# Binding an arginine-rimmed sheet on an Occultella protein

A glycine lies exposed on a sheet of the target, a polyketide cyclase/dehydrase and lipid transport protein from Occultella. Having no side chain, it leaves room among neighbouring valines, while arginines line the edges of the site. The binder is a helical miniprotein of 72 residues.

Target sequence: MADGTFTFTSTWRAEATPAQVWRVLSDVARWPQWWPGVVAATVVRPGDGDHLGQRTVLTVRAPTGYLLRFGVELTDVSPGSFAHARVVGDLAGAGAWSLSADGEAVVMVIVWQVRARRRWMRLVSPLAGRSFARAHAAVMAAGQRGLRAALAGVHSDGP

Starting binder: MNVQELLSLIDALLELKEVDPPVSELKAFVRNVKADVLEDEANGDDDPEARAERELDYKFVKDIFEIIKPKQ

This is the structural model for those sequences.
Amino acid sequence: MADGTFTFTSTWRAEATPAQVWRVLSDVARWPQWWPGVVAATVVRPGDGDHLGQRTVLTVRAPTGYLLRFGVELTDVSPGSFAHARVVGDLAGAGAWSLSADGEAVVMVIVWQVRARRRWMRLVSPLAGRSFARAHAAVMAAGQRGLRAALAGVHSDGP
Amino acid sequence: MNVQELLSLIDALLELKEVDPPVSELKAFVRNVKADVLEDEANGDDDPEARAERELDYKFVKDIFEIIKPKQ
């Protein structure tokens, strides 16, 4: 039957160093401050100094107002380079992001490989899938805009 | 850890008072986890992926309980 797993890939770009981007992305508790679709982010387990093992509960609002609540555990971390995560809750599966330099910019590839955890959502997948993909894209587009704005505030002072 | 232990921890967690917005969002997450676990059990889902998800569910619920339980 339907596996229900979607793979969403987003590519973000910002004029910044990998270290600057890493500091903003790795501080998941502050995501609501710059990422409009993220309503709440609560670290329930802090992880180590590089955030490995950190568990965070997120509430994300789709453009329709629908709320998704899920937990993210960081399972592999290379500071300034990449992170991998496991996901449970309203979404289940895995997430990852990686950073690479591109001249004076950073390119961030963000991958979500997730399914709606409840079966009724998967059973209506063909129509719900388009809405889900559209909502995901909107949340990620808003995130890129928010990140760029947050980084611009930091960059205005130098180097 | 078995499913009944997880459900018991969830129920204890959900009986704690809601005082702050972060607590209410955490409890909403836990309510959704309870529904997921009950659905998995009803469908007989017990493959390795389902078990791994339940183990991660337990870790989140336990961590949340430790954060919001009364300090006494």

The binder's second and third helices lie across this glycine, Gly71, and its surroundings. All structures are computed, and the effect of each replacement is inferred from a model, not measured. Each round alters the working design, the best sequence so far, and is compared with it.

## Round 1

Ala35Lys/Asp36Asn/Glu39Asp alters helix 2. Ala35 has no steady partner, Asp36 pairs with target Arg117 and Arg118, and Glu39 meets target Arg118 and Arg119. The set is predicted to leave binding about unchanged and is not kept. Asn36 trades its salt bridges for a hydrogen bond to the target's Gly89 backbone, which may compensate.

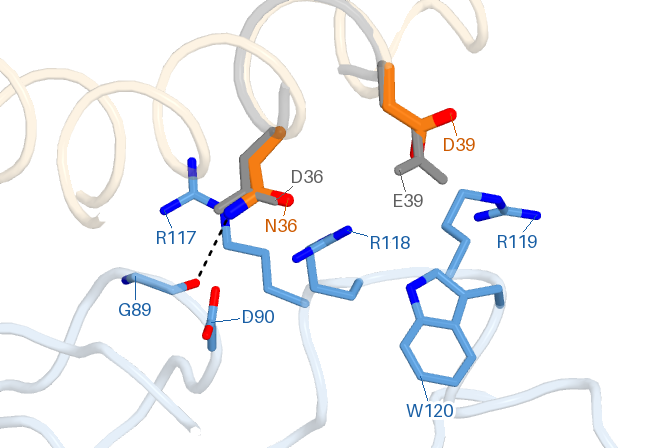
Asp36Asn/Glu39Asp, with old side chains gray, new ones orange, and target residues including Gly89, Arg117 and Arg119 blue. The close-ups each come from a single predicted structure, whose polar contacts are dashed; the text follows the consensus of the predictions, so the two can differ.

## Round 2

Asn32Ala/Asp36Glu/Lys59Gln changes Asp36 along with a hydrogen-bond partner of target Asp90 and a lysine beside target Arg55. With these replacements, predicted affinity is roughly preserved, and the working design stands. Ala32 loses the hydrogen bond, but Glu36 reaches the Asp90 backbone and Gln59 removes a like-charge pairing, so the effects may cancel.

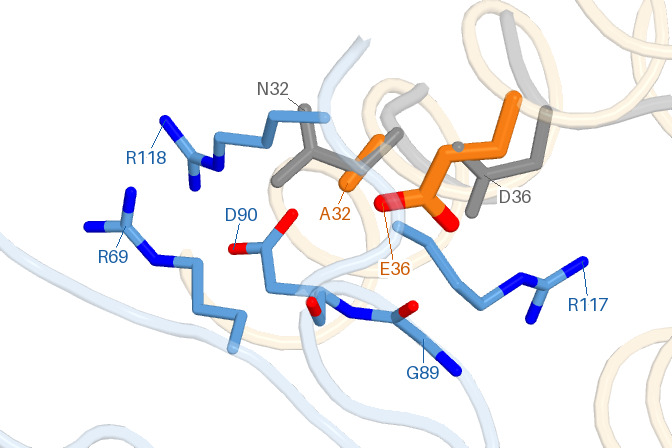
Asp36Glu/Asn32Ala beside target Gly89, Asp90 and Arg117.

## Round 3

Phe29Glu/Phe60Leu replaces two rings, one from each binding helix, that cover target Val57 and Gly71. The prediction is strongly unfavorable. The model finds no reliable placement for the binder, plausibly because a carboxylate and a smaller side chain suit this nonpolar patch poorly.

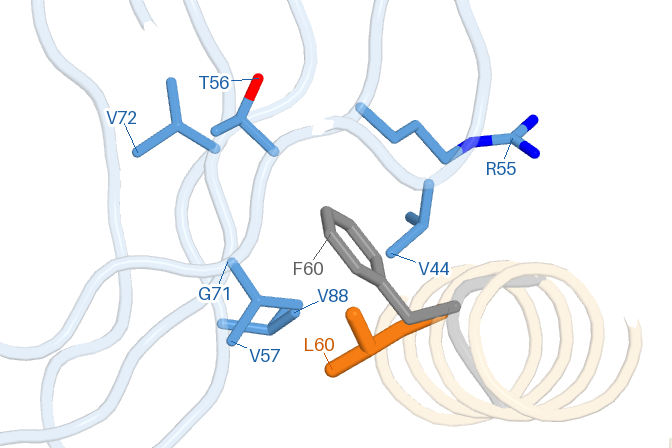
Phe60Leu, overlaid on the earlier pose, with target Val44, Val57 and Gly71.

## Round 4

Ala52Gly/Asp63His alters helix 3, where Ala52 grazes target Arg86 and Asp63 forms a salt bridge with target Arg55. The model expects binding to fall sharply. His63 offers Arg55 a hydrogen bond instead, and the Gly52 backbone bonds to Arg86. The lost charge pair could be responsible, as could glycine's tendency to loosen helices.

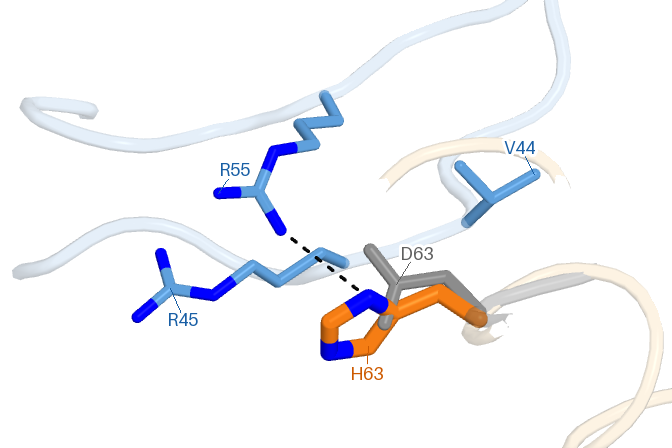
Asp63His beside target Val44, Arg45 and Arg55.

## Round 5

Asp36Asn/Asp45Ile/Ile67Val changes the arginine-bound Asp36, a loop residue with no steady partner, and an isoleucine resting on target Val44. The set strengthens predicted binding and is carried forward. Asn36 again bonds to the target's Gly89 backbone, Val67 stays on Val44, and binder Phe29 and Ile64 reach target Val88 and Val57, respectively. Closer nonpolar packing may outweigh several lost salt bridges, though no single replacement can be credited.

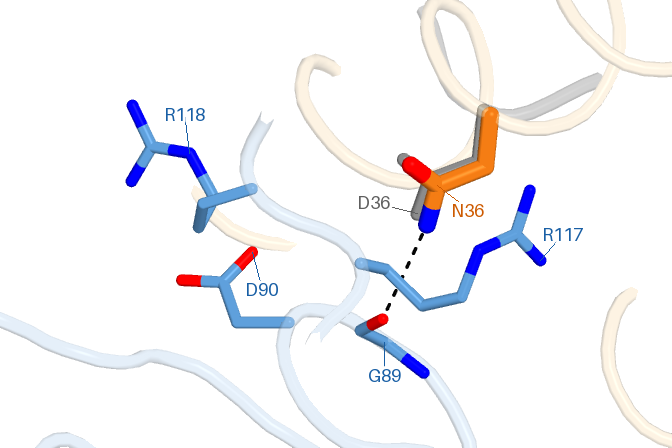
Asp36Asn beside target Gly89, Arg117 and Arg118.

## Round 6

Asp40Tyr/Phe60Trp replaces an acid paired with target Arg117 and enlarges a ring over target Gly71. Modelled affinity is about preserved, and neither is kept. Tyr40 hydrogen-bonds to target Arg115 and Arg117, while Trp60 covers the old patch plus target Thr56. The site apparently has room for a larger aromatic.

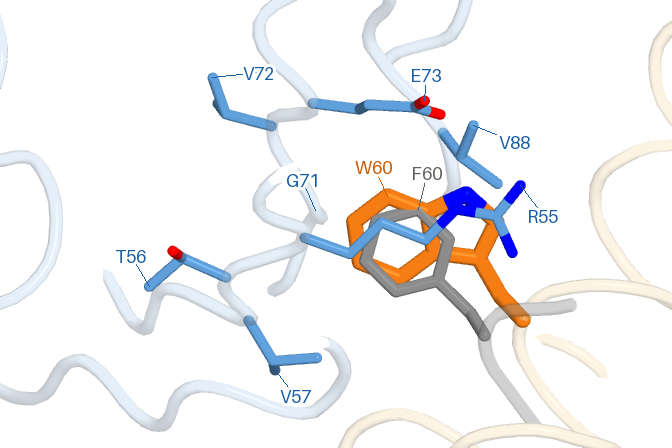
Phe60Trp beside target Thr56, Val57 and Gly71.

## Round 7

Phe65Tyr/Val67Lys alters the end of helix 3, where Phe65 has no steady target contact and Val67 touches target Val44. The prediction is favorable, and both enter the working design. Lys67 spans target Thr42 and Val44, perhaps because its long hydrocarbon stem reaches farther. Tyr65 stays off the interface, so any contribution is probably indirect.

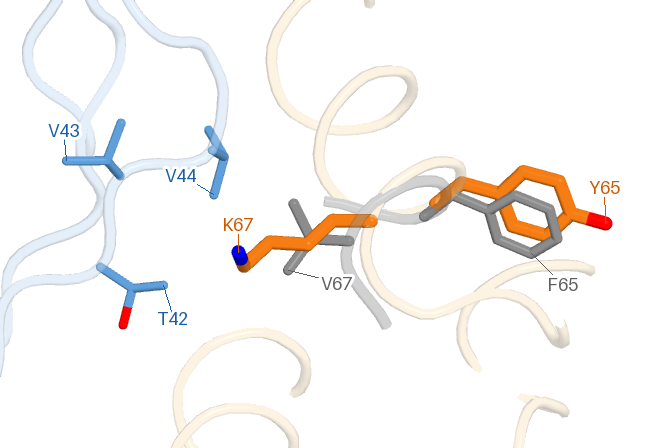
Val67Lys/Phe65Tyr with target Thr42, Val43 and Val44.

## Round 8

Ala52Glu/Lys67Ile replaces the alanine near target Arg86 and the lysine lying across target Thr42 and Val44. For this pair, the model expects binding to fall. Glu52 only brushes Arg86, forming no salt bridge, and Ile67 gives up Thr42, which may account for the decline.

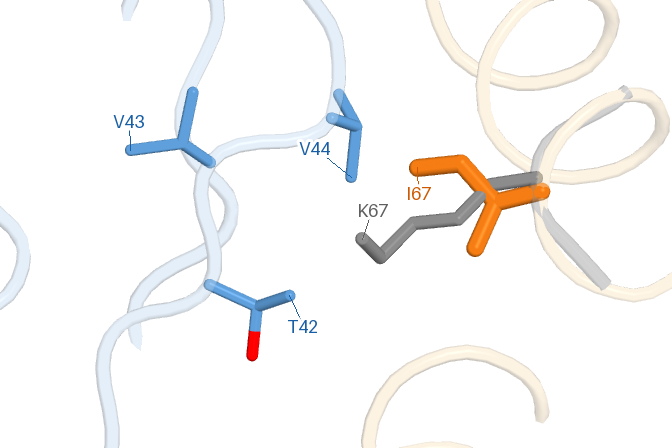
Lys67Ile beside target Thr42, Val43 and Val44.

## Round 9

Phe29Asp/Glu39Tyr/Leu56Tyr changes a ring over target Gly71, an acid now paired with target Arg122, and a leucine against target Glu73, Arg86 and Val88. The set greatly weakens predicted binding, and no dependable complex emerges. Charge at position 29 is a likely cause, as in round 3, although either tyrosine may contribute.

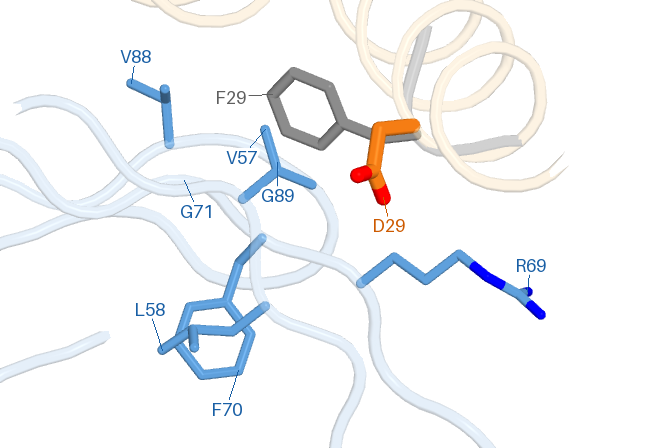
Phe29Asp, overlaid on the earlier pose, with target Val57, Arg69 and Gly71.

## Round 10

Asp40Glu/Phe60Ser lengthens a partner of target Arg117 and shrinks the ring lying between target Val44 and Val88. Computed affinity drops steeply. Glu40 keeps the salt bridge, whereas Ser60 scarcely reaches target Arg55 and Val88. Lost nonpolar cover is the likelier explanation.

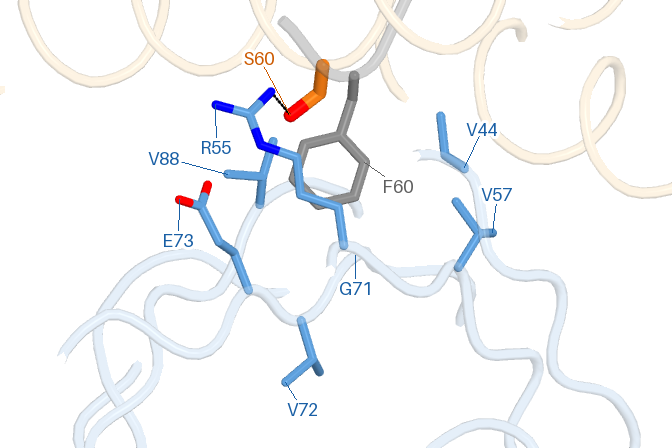
Phe60Ser with target Val44, Val57, Gly71 and Val88.

## Round 11

Lys59Gln/Ile64Phe changes helix 3 residues that lean on target Arg55 and Val44, respectively. The model rates the pair strongly unfavorable. Gln59 gains a hydrogen bond to Arg55 and Phe64 still meets Val44, but binder Phe29 loses target Gly71 and Val88. Since Gln59 appears tolerated in round 2, the bulkier Phe64 may be shifting the helices.

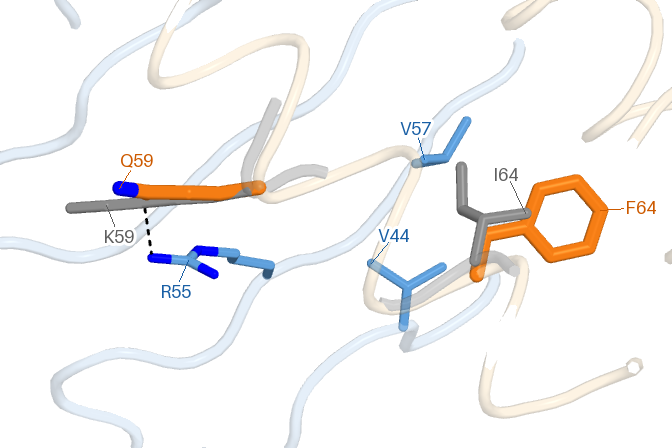
Lys59Gln/Ile64Phe beside target Val44, Arg55 and Val57.

## Round 12

Phe29Tyr/Glu53Arg/Phe60Glu alters both rings over target Gly71 and an acid bridging target Arg115 and Arg117. Binding is expected to fall sharply, and the binder's placement becomes uncertain. Charge on the nonpolar patch and an arginine facing arginines are both plausible causes, so Tyr29 cannot be judged separately.

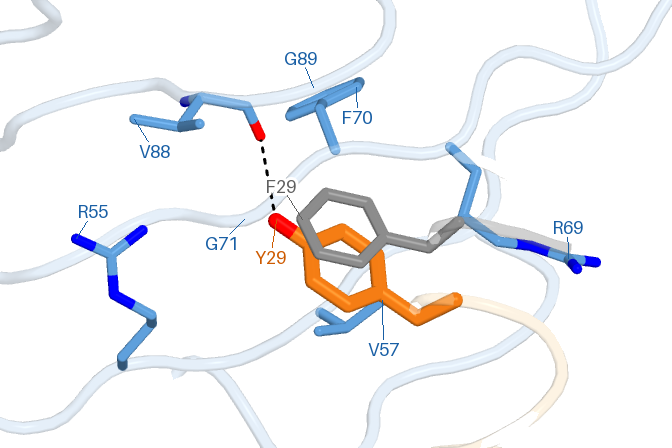
Phe29Tyr with target Val57, Arg69 and Gly71.

## Round 13

Leu26Asn/Asn36Leu/Glu39Ile runs along helix 2, whose old residues touch target Thr42 and Val57, bond to the target's Gly89 backbone, and pair with target Arg122, in that order. The set greatly weakens modelled binding. Asn26 leaves Val57, and Leu36 and Ile39 lie against target arginines without those polar bonds. Each switch of polarity may contribute.

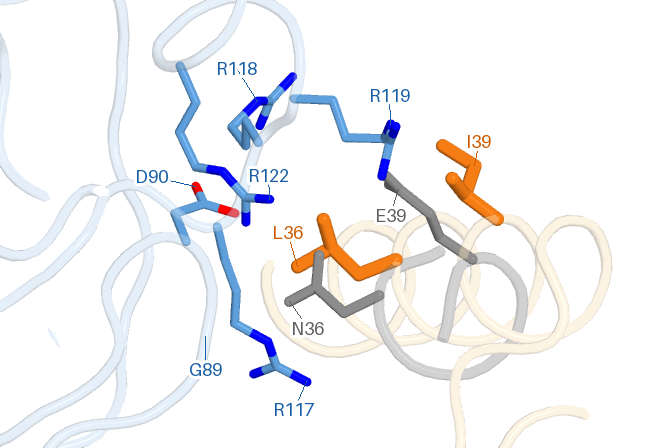
Asn36Leu/Glu39Ile beside target Gly89, Arg117, Arg119 and Arg122.

## Round 14

Leu26Met/Phe29Val/Phe60Leu replaces three residues around target Val57 with other nonpolar ones. Predicted affinity drops far below that of the working design. Met26 keeps the leucine's contacts, but Val29 touches only target Arg69 and Leu60 only target Val88. Hydrophobicity alone seems insufficient without the reach of the rings.

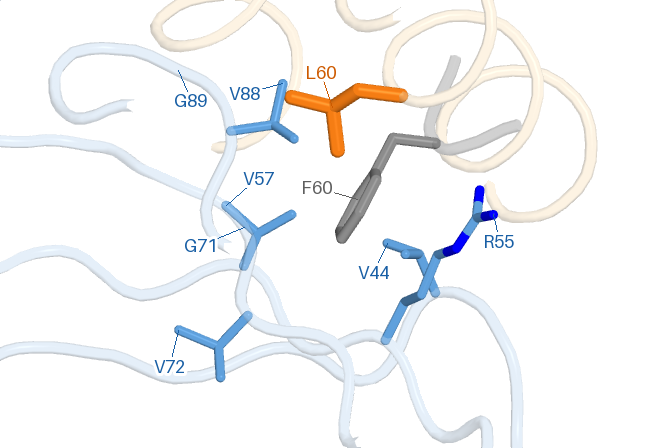
Phe60Leu with target Val57, Gly71 and Val88.

## Round 15

Pro22Val/Glu53Asp replaces a proline grazing target Thr42 and shortens the acid between target Arg115 and Arg117. The prediction is favorable, and both are carried forward. Val22 remains marginal, Asp53 keeps both salt bridges, and binder Glu49 regains one with Arg115. The shorter acid may let Arg115 serve both partners, though the contacts do not settle the cause.

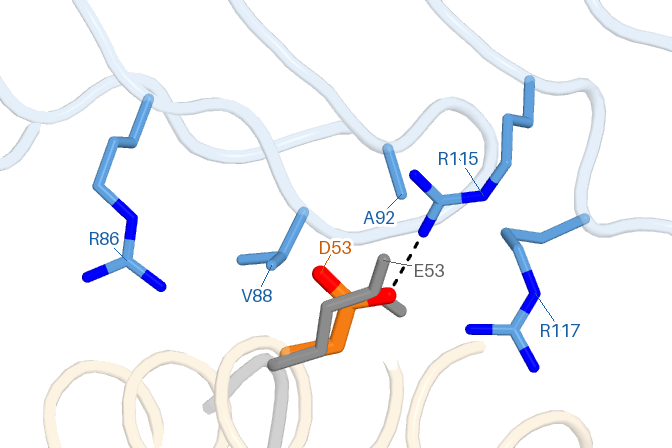
Glu53Asp beside target Val88, Arg115 and Arg117.

## Round 16

Glu25Lys/Phe29Met/Lys59Gln changes an acid bound to target Thr59 and Arg69, a ring over target Gly71, and the lysine beside target Arg55. The model expects binding to fall. Lys25 loses both polar bonds and moves to target Ala40, while Met29 keeps target Val57 but misses Gly71. These losses probably outweigh Gln59's new hydrogen bonds to target Arg55 and Arg86.

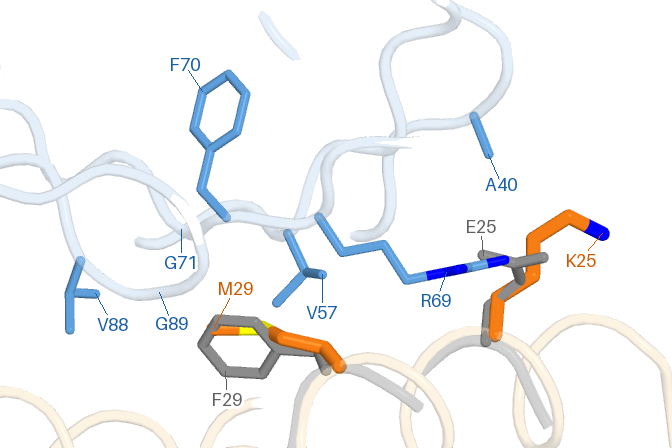
Phe29Met/Glu25Lys beside target Ala40, Val57 and Arg69.

## Round 17

Asn36Tyr/Glu39Asp/Lys59Ile changes the partners of target Gly89, Arg122 and Arg55, respectively. The set leaves predicted binding about unchanged and is not kept. Tyr36 hydrogen-bonds to target Asp90, Asp39 pairs with target Arg119 and Arg122, and Ile59 rests on Arg55. Binder Asp40 loses its salt bridge, possibly offsetting the gains.

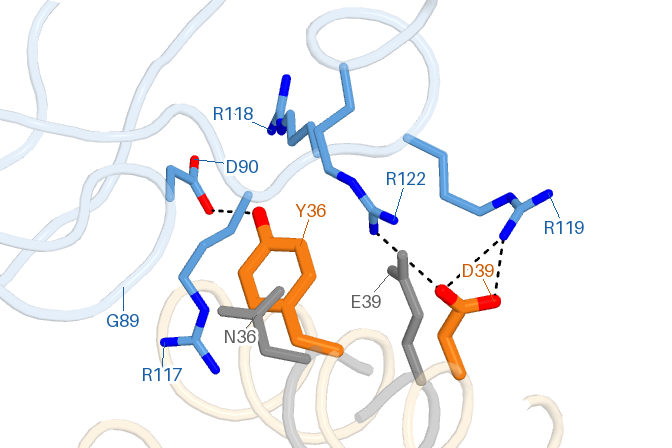
Asn36Tyr/Glu39Asp beside target Asp90, Arg119 and Arg122.

## Round 18

Asp40Trp/Asp53Lys/Asp63Gln replaces three acids that together engage target Arg117, Arg115 and Arg55. The computed effect is strongly unfavorable, with no trustworthy bound arrangement. Removing three negative charges and adding a positive one probably spoils the match to the arginine rim.

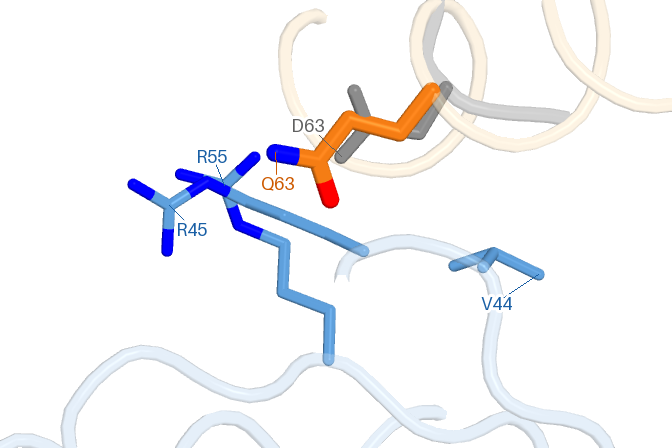
Asp63Gln, overlaid on the earlier pose, with target Val44, Arg45 and Arg55.

## Round 19

Glu25Asp/Asp63Glu shortens the acid paired with target Arg69 and lengthens the one paired with target Arg55. The model expects binding to hold, and the working design stands. Both salt bridges survive, suggesting that charge matters more than length at these positions.

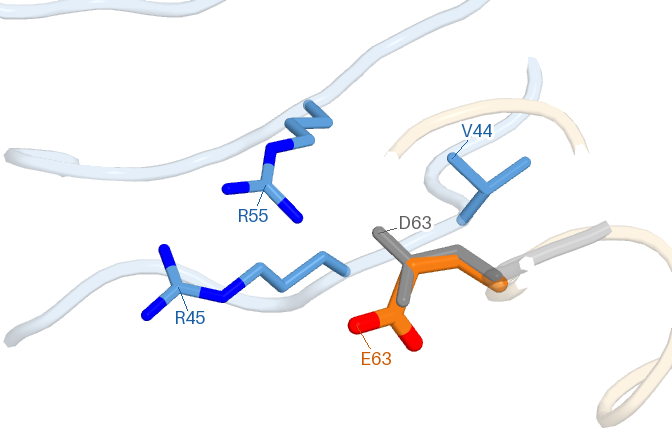
Asp63Glu beside target Val44, Arg45 and Arg55.

## What the target wants

The best design comes from round 15 and carries Pro22Val/Asp36Asn/Asp45Ile/Glu53Asp/Phe65Tyr/Ile67Lys. Its interface is modelled with confidence, and its predicted binding is far better than that of the start.

Final binder: MNVQELLSLIDALLELKEVDPVVSELKAFVRNVKANVLEDEANGIDDPEARADRELDYKFVKDIYEKIKPKQ

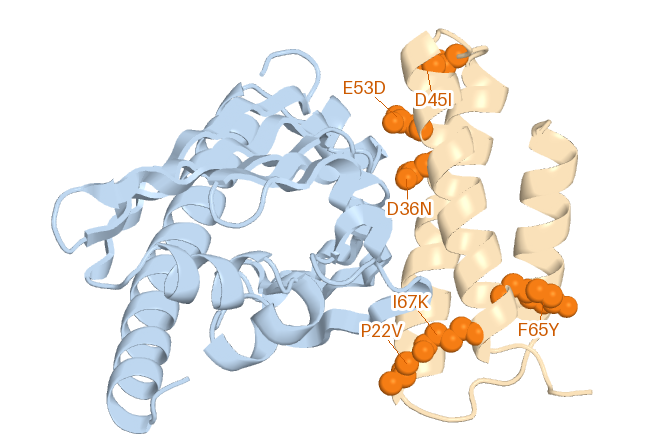
The final complex, with the target pale blue, the binder pale orange, and side chains that differ from the start as orange spheres.

The predictions favor aromatic rings at binder positions 29 and 60, covering target Gly71 and the nearby valines. Phenylalanine serves at both, and tryptophan is tolerated at 60. Binder Leu26, Leu56 and Ile64 complete this nonpolar centre, and Lys67 extends the contact with target Thr42 and Val44.

Around that centre, they favor binder acids at 25 for target Arg69, at 53 for target Arg115 and Arg117, and at 63 for target Arg55. Binder positions 36 and 40 accept several side chains capable of polar bonds, 39 takes either acid, and 59 is permissive.

The variants to avoid, judging from replacements modelled in combination, shrink or charge the central rings, put a polar residue at 26 or a bulky ring at 64, or strip the acids from 25, 53 and 63.